The starting design was an 89-residue minibinder of four helices, set against a phage tail protein from Rhodobacterales mainly through its first and fourth helices. All structures and binding changes described here were predicted by computation, not observed in experiments.

Target sequence: MQIAFQIRADGADITGRVNDRLLGLSVIDEAGAQADRAEITLDNRDMRLALPSGGAVLEIALGYRGALVALGRFVVDEVTGGIGPDTITLHAKAADMLGPIRARKTRAWTDQTLGQIARTIAGEHGLTAKVAASLASVAYPYLAQTAESDLNLLTRLARDLDAVAKPAGGALVVLPRDATESAGGTALPVTPIQRSEITSGRWKITGRGLYGKVTAQWGDRGAGAVQTVTEGDGTPVLALRHRHPTEEAARRAARAALTRNTRAAGQIDLTLGGFRGDLMAGAEIGIAGLLPELDGRWRLTRVTHRLGTTLATSLTAERGTPEMTETETTETGTTEPATTKTETAP

Starting binder: GSELLDKIDEMIEILKIHYKSLKARAGESERIAREAEFVKEFIKALKKFRKRVKKGLKKGGDASQFYLLFKILLRKHGLSNSQVRDALR

Modelled complex:
Amino acid sequence: MQIAFQIRADGADITGRVNDRLLGLSVIDEAGAQADRAEITLDNRDMRLALPSGGAVLEIALGYRGALVALGRFVVDEVTGGIGPDTITLHAKAADMLGPIRARKTRAWTDQTLGQIARTIAGEHGLTAKVAASLASVAYPYLAQTAESDLNLLTRLARDLDAVAKPAGGALVVLPRDATESAGGTALPVTPIQRSEITSGRWKITGRGLYGKVTAQWGDRGAGAVQTVTEGDGTPVLALRHRHPTEEAARRAARAALTRNTRAAGQIDLTLGGFRGDLMAGAEIGIAGLLPELDGRWRLTRVTHRLGTTLATSLTAERGTPEMTETETTETGTTEPATTKTETAP
Amino acid sequence: GSELLDKIDEMIEILKIHYKSLKARAGESERIAREAEFVKEFIKALKKFRKRVKKGLKKGGDASQFYLLFKILLRKHGLSNSQVRDALR
Repeated sequence: MQIAFQIRADGADITGRVNDRLLGLSVIDEAGAQADRAEITLDNRDMRLALPSGGAVLEIALGYRGALVALGRFVVDEVTGGIGPDTITLHAKAADMLGPIRARKTRAWTDQTLGQIARTIAGEHGLTAKVAASLASVAYPYLAQTAESDLNLLTRLARDLDAVAKPAGGALVVLPRDATESAGGTALPVTPIQRSEITSGRWKITGRGLYGKVTAQWGDRGAGAVQTVTEGDGTPVLALRHRHPTEEAARRAARAALTRNTRAAGQIDLTLGGFRGDLMAGAEIGIAGLLPELDGRWRLTRVTHRLGTTLATSLTAERGTPEMTETETTETGTTEPATTKTETAP
Repeated sequence: GSELLDKIDEMIEILKIHYKSLKARAGESERIAREAEFVKEFIKALKKFRKRVKKGLKKGGDASQFYLLFKILLRKHGLSNSQVRDALR
């Protein structure tokens, strides 16, 4: 199959001008705090390449003739170069296509209610907050927002409370889920990867089954009693830290956490024999044809597409999600307060 | 299903907020002005796509195929993979 690419700069197709100078092109897709990035390295052998103006917007597509995959828009934020050999490298970060409400940030919330959090976030984005009275008083003595947009944060908090958070008509709305709305998002499809597609890799397995049981608490601030629900019947125990408003919400949260935790912790790095533009960081892959311990589902944390003399995709994937592996556990039915790892945003 | 239509509507609302901010700043540079127009056209494409999805689902079409088309549309309008993922969470 014939390798192809397309690069547009500020709307102009520059593929033809780049083609005979292209030394390398990479696009990095990450699930974590770092923004998606692109790098383009060009031969500057005659010292005649014009440097791009700062803030140039690149649109990048990679793949094969007749089957290009768009990989996004990227803003050039740094230009570097080499001398002997003479090169120019454009460094670009994913353009902010969705604006500040979807931009990842890291901060902590202390002694706040859901209503207060929603009002603060709404105000920061020029919206009003509309939070159902039954939800507004839910308290968070400590809440970490780690590499997570404000809207994603509110969606996560709402999901834990069997509620929906969304912008609508100039307001940021948080309401209980009604009977006609779906209970949550659709699971992302698992993308298969066969042993025959893998050129090389390395892997690490740490522990088998991080937790056998998950507990969660519920009760309102004025009720005077904290109740505990349990999902699973094994060890070690994961205790979810925040209090839920109802037994149903607490059980849902505990069940979801146990489901996410059923695989051994580990990391795998793979280089594939070709381009897999369908791979997306944050989605799951299904590996087949390796050791039984390695086969099955892994969550992609990084996907890198590299174009040089060949075009190939590499990936990093993990098991035992970071939020679960960072929670403190008390063995054999003893419960300690769980802690959440905080990551610094780039 | 109606979940997909809700996601499309959410995206349109997010982009309207972004557009309003860009339009207020469009006098600062030609690039900000171009970005505002790009977002405006993206909103138009999403509204058109929403109509297609609503009609298709009414005729018994498969929601999973429309979900794939939604991801393709988002990528064609400049979202990176991580931005598509975050928008669909």

On binder helix 1, M11, I14 and H18 gathered around target L98. Helix 2 paired R31 with target D10 and E35 with target R73. Binder S80, N81 and S82, at the entry to helix 4, formed hydrogen bonds with the target's acidic pair D29 and D36.

The first step was E10S, at a helix 1 glutamate that formed a salt bridge with target R102 and rested on P167. The variant scored about level with the parent sequence, the best design so far, and was not kept. Serine only grazed target L151 and P167, suggesting that the bridge had contributed little overall.

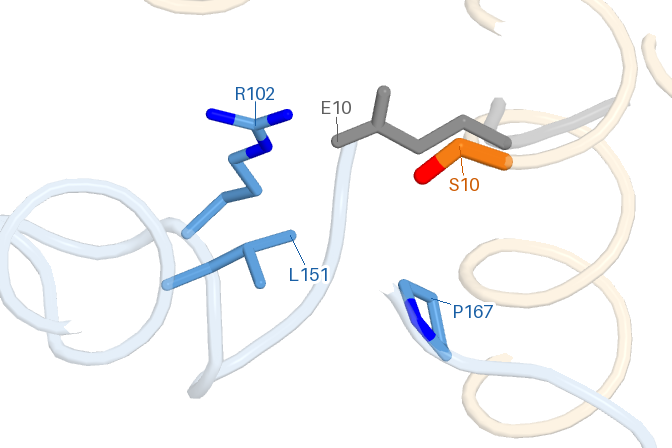
E10S is shown with the old side chain in gray, the new one in orange, and target R102, L151 and P167 in blue. In every panel, a dashed line is a polar contact in that particular model; the text follows the consensus of the predictions, so the two can differ.

S64R altered a helix 3 serine with no lasting target contact. This design scored above the parent sequence and replaced it. The arginine made no lasting contact either, although binder R85 gained a salt bridge with target D29. Any benefit was presumably indirect.

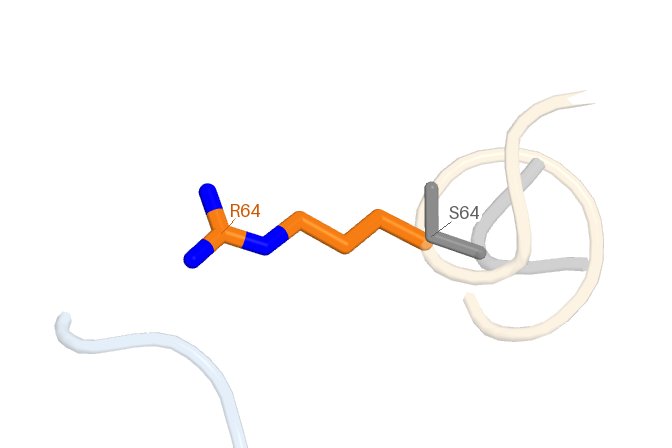
S64R is shown, with no target residue near enough to draw.

In helix 4, R85W replaced the arginine that paired with target D29, bonded to the backbone of E30 and A281, and lay near the positive R104. The score hardly changed, and the edit was set aside. In a shifted pose, tryptophan lay against target L188, M280, G282 and A283 and bonded to the G282 backbone. Nonpolar packing apparently compensated for the lost polar contacts.

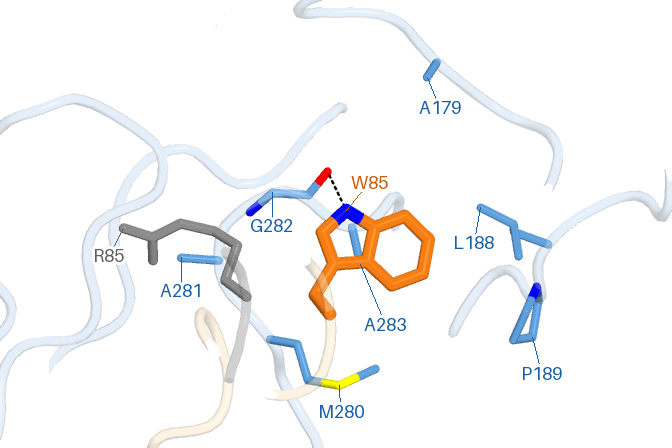
R85W is shown among target residues including L188, M280, G282 and A283.

L15F enlarged a helix 1 leucine that touched target L98. The variant was expected to be a weaker binder. Phenylalanine reached both target M97 and L98, but binder I14 lost its own contact with L98, so the ring may have crowded its neighbour.

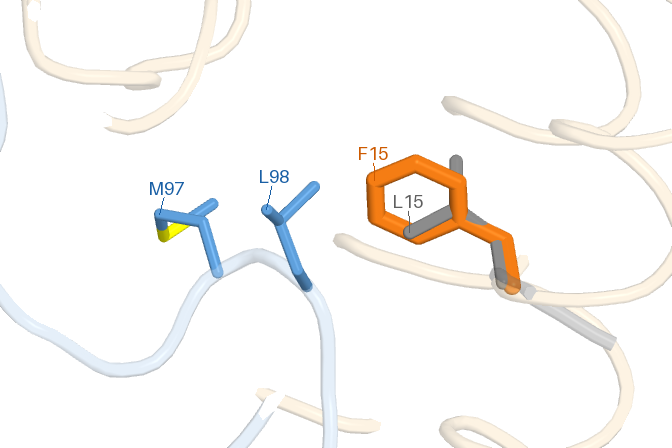
L15F is shown beside target M97 and L98.

The next step combined H77Y, L79M and Q83I. The histidine had skimmed target R73 and M97, the leucine had rested on M97 and L98, and the glutamine had touched M97 and bonded to the A95 backbone. The combination scored far below the parent sequence. It could not be placed reliably on the target. Isoleucine cannot make glutamine's side-chain hydrogen bond, but this step did not isolate a cause.

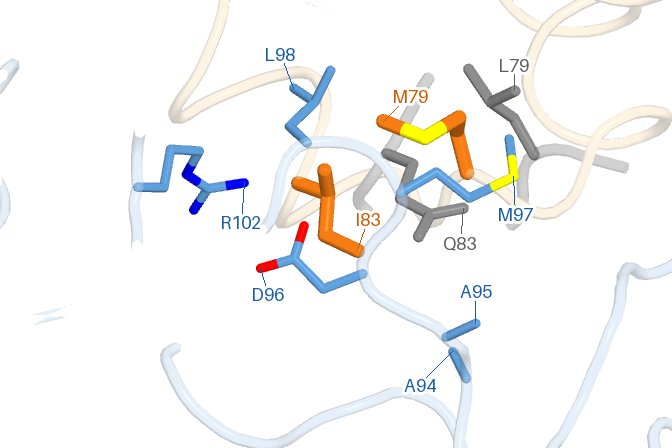
Q83I and L79M are shown with target A95, D96, M97 and L98.

I17E, E35D and N81D also came together. The isoleucine had contacted target L127, the glutamate had paired with R73, and the asparagine had hydrogen-bonded to D29 and the L279 backbone. A weaker binder was expected. Binder D35 preserved the salt bridge, but E17 merely brushed target H125, and D81 put a negative charge beside target D29. Lost packing and repulsion were both plausible costs.

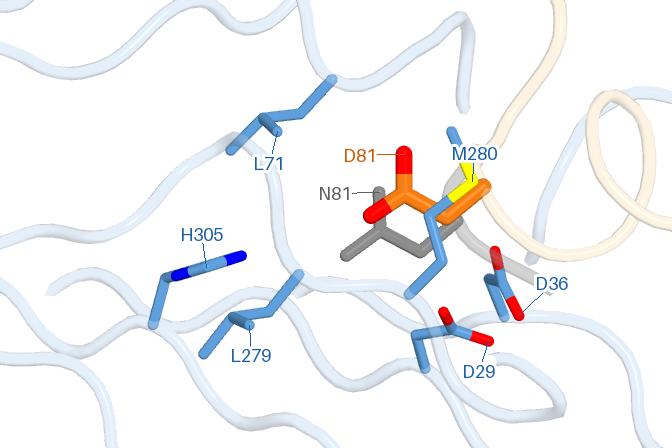
N81D is shown with target D29, D36, L279 and M280.

L88D changed a helix 4 leucine that made only glancing contact with target L188. The design scored far below the parent sequence, and no dependable pose emerged. So light a contact did not explain the loss; aspartate, a poor helix former, may have unsettled the helix itself.

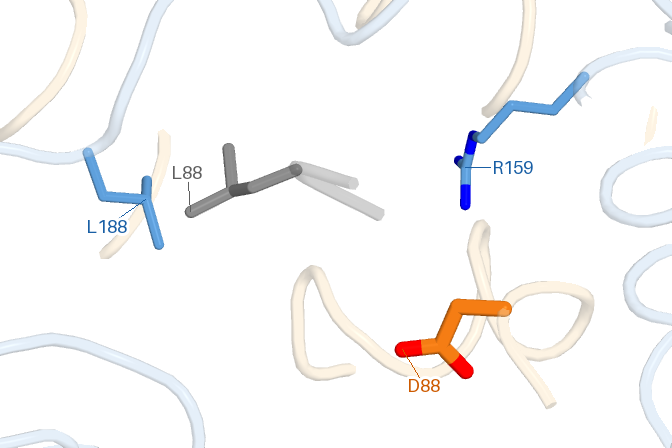
L88D is laid onto the earlier design's pose, near target R159 and L188.

R85K kept the positive charge at the binder position that engaged target D29 and the E30 and A281 backbone. It scored below the parent sequence. Lysine still touched target G282 and remained near R104, but lacked the salt bridge and backbone bonds, while binder N81 lost a bond to target D36. The site seemed to suit the broad, flat hydrogen-bond donors of arginine and tryptophan more than charge alone.

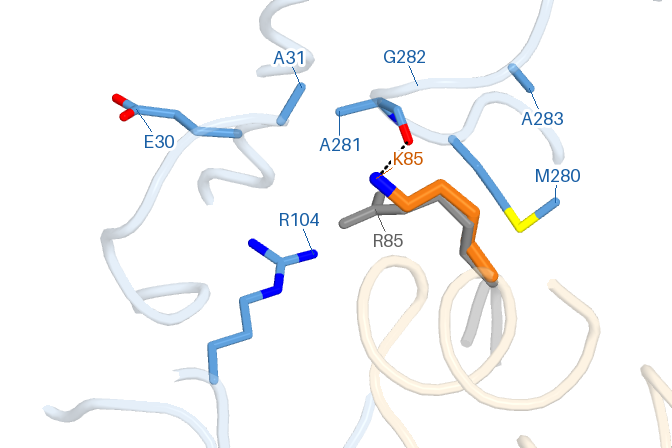
R85K is shown with target E30, R104, A281 and G282.

E35K, R85P and L88V together replaced the binder's salt-bridge partners for target R73 and D29 and its light contact with L188. The result was expected to be a much weaker binder. No trustworthy placement was found. Charge reversal beside target R73 and a proline within helix 4 were reasonable suspects, though their effects could not be separated from that of the valine.

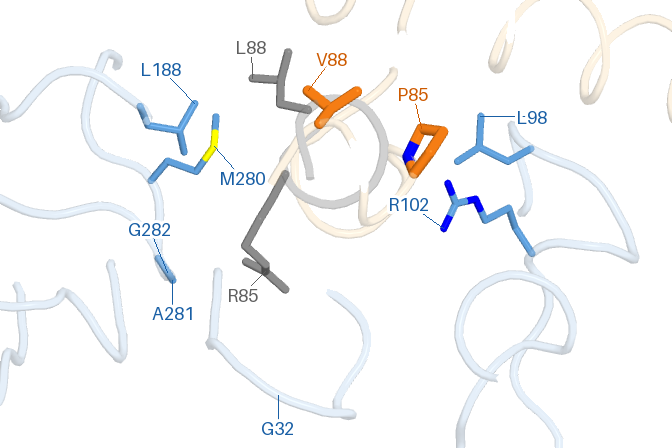
R85P and L88V are laid onto the earlier design's pose, near target L188, M280, A281 and G282.

Q83L, made alone, exchanged the glutamine that bonded to the backbone of target A95 and leaned on M97. This variant scored far below the parent sequence, and its position on the target was uncertain. Leucine offers similar bulk without an amide, which pointed to a need for hydrogen bonding here and made Q83I a likely contributor to the earlier loss.

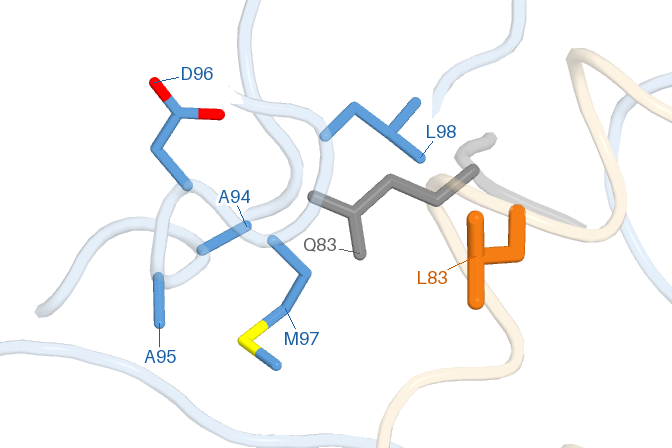
Q83L is shown against the target stretch from A94 to L98.

Another step joined M11R, E13N and K76S. The methionine had lain on target L98, the glutamate had met P167, A168 and the G169 backbone, and the lysine had just reached A70. Together they gave what was expected to be a far weaker binder. The pose moved: binder R11 bonded to the target G169 backbone, N13 held no steady contact, and S76 still grazed target A70. Binder I14 also left target L98, so disruption along helix 1 probably mattered.

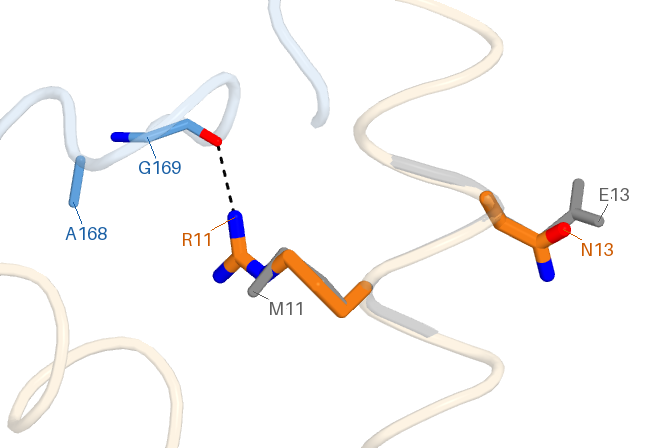
E13N and M11R are shown near target A168 and G169, with the old binder laid onto the new pose.

L79M was then tried by itself, at the loop leucine lying on target M97 and L98. It scored on a par with the parent sequence and was not retained. Methionine covered the same two residues, so another long nonpolar side chain appeared sufficient.

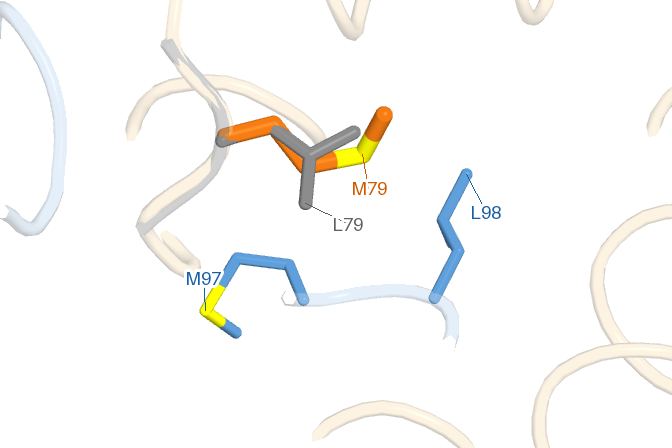
L79M is shown beside target M97 and L98.

At the binder's C terminus, R89N replaced an arginine in faint contact with target N152. Expected binding was essentially unchanged, and the arginine stayed. Asparagine found no regular partner, suggesting that this side chain mattered little in that pose.

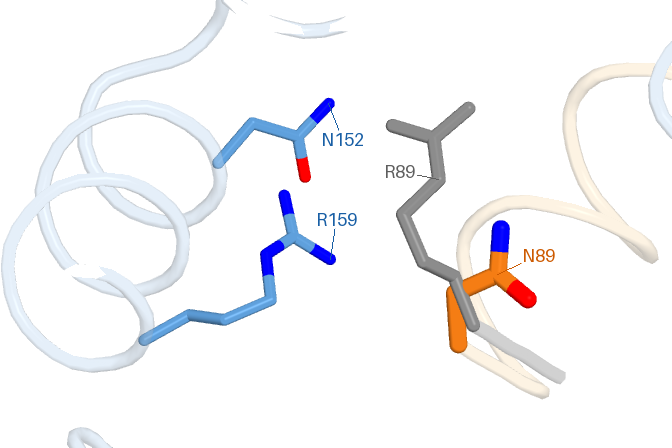
R89N is shown with target N152 and R159.

H18R, K54E and R85W were introduced together. The histidine had bonded to the backbone of target D96 and touched L98 and G99, the helix 2 lysine had no steady partner, and the arginine had paired with target D29. The design scored above the parent sequence, and all three edits were carried forward. Binder R18 kept the backbone bond and added a salt bridge with target D96, E54 stayed unengaged, and W85 again covered target L188, M280, G282 and A283. Since R85W alone had been neutral, the new bridge was an attractive explanation, but H18R was never isolated.

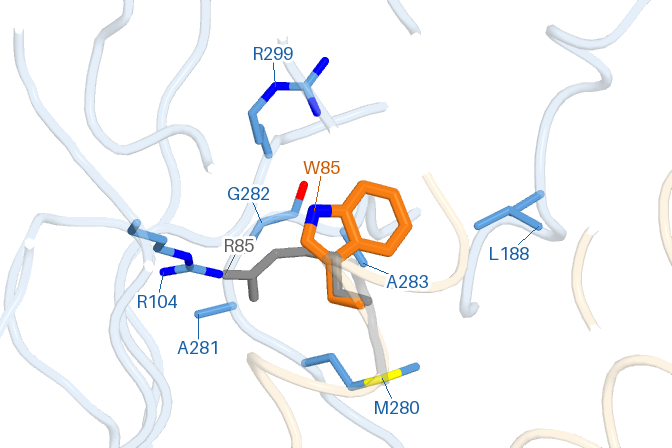
R85W is shown with target R104, L188, M280, G282 and A283.

F38R replaced a helix 2 phenylalanine lying against target R73. The variant was expected to be a stronger binder and became the parent sequence. The new arginine stayed against target R73 despite their shared charge, so local contacts did not explain the gain. It may have come from a shift in pose, in which binder E3 gained hydrogen bonds to target S182 and the G184 backbone, even as binder E10 left target R102.

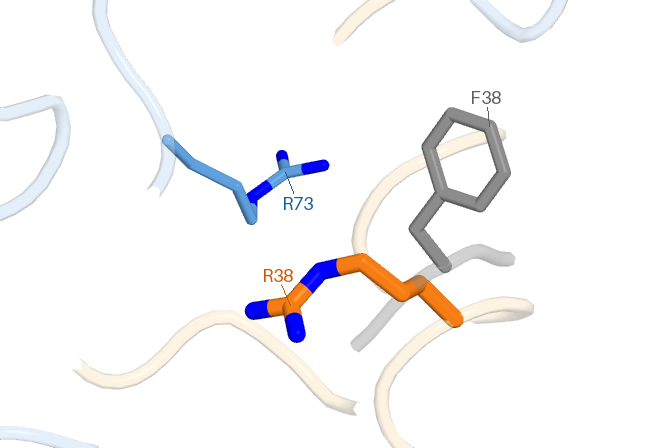
F38R is shown next to target R73.

Q83E changed the glutamine that now hydrogen-bonded to target D96 and touched A168. It scored far below the parent sequence. Glutamate bonded to the target M97 backbone but brought its charge close to D96. Taken with the leucine result, this suggested a need for a neutral hydrogen-bond donor, which neither an acid nor a hydrocarbon supplies.

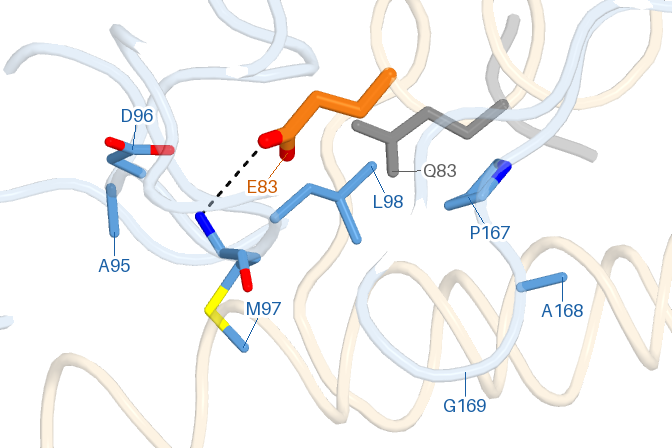
Q83E is shown with target D96, M97 and A168.

L79T shortened the loop leucine, which by then only brushed target G72. A much weaker binder was expected, and no reliable pose was obtained. That small contact could not account for the loss. As methionine had been tolerated in an earlier parent sequence, the polar, beta-branched threonine may have disturbed the loop leading into helix 4.

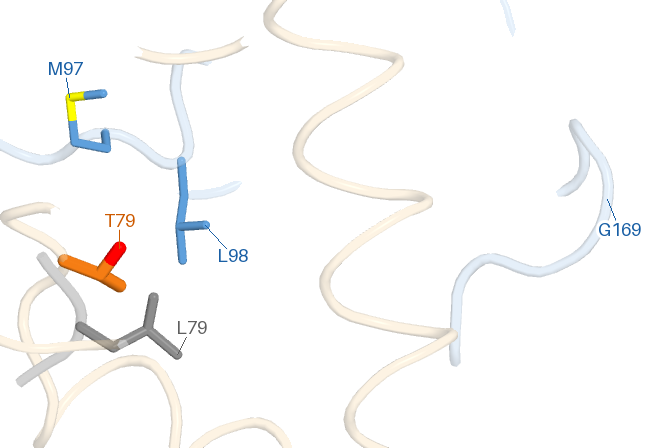
L79T is shown with target M97, L98 and G169.

The best design overall carried H18R, F38R, K54E, S64R and R85W. It scored far above the starting design, and its interface was predicted with confidence.

Final binder: GSELLDKIDEMIEILKIRYKSLKARAGESERIAREAERVKEFIKALKKFRKRVEKGLKKGGDARQFYLLFKILLRKHGLSNSQVWDALR

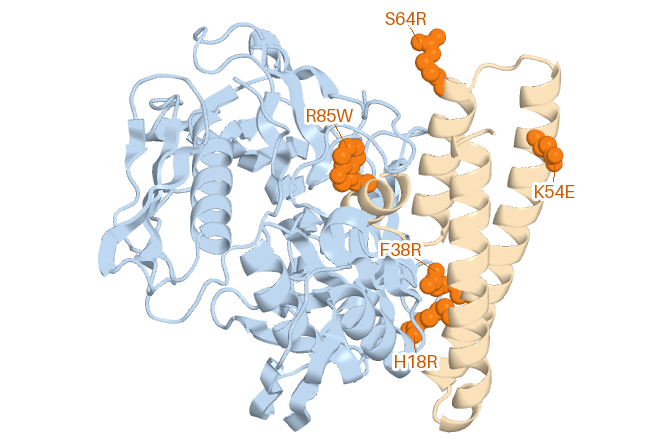
The whole final complex is shown with the target in pale blue, the binder in pale orange, and side chains that differ from the start as orange spheres.

For this target, the predictions favored an interface built around binder helix 4 and the loop before it. Small polar side chains at S80 and S82 bonded to target D29, and neutral amides at N81 and Q83 met the target L279 backbone and D96, respectively. Binder position 85 suited a large, flat hydrogen-bond donor, with tryptophan joining V84 on target M280, and position 79 suited leucine or methionine. In the final pose, helix 1 added E10 against target K130, nonpolar I14 against T128, G170 and A171, and R18, now bonded to the target H125 backbone. Helix 2 supplied complementary charges, R34 for target D10 and E35 for target R73.

The predictions disfavored an acidic or aliphatic residue at binder position 83, threonine at 79 and aspartate at 88, and less severely lysine at 85 and phenylalanine at 15. An acid at 81, a charge reversal at 35 and proline at 85 were suspect only as parts of combinations. Sparse contact with the target did not make a position safe to edit, and the favored designs kept both the amides and the flanking leucines of this segment.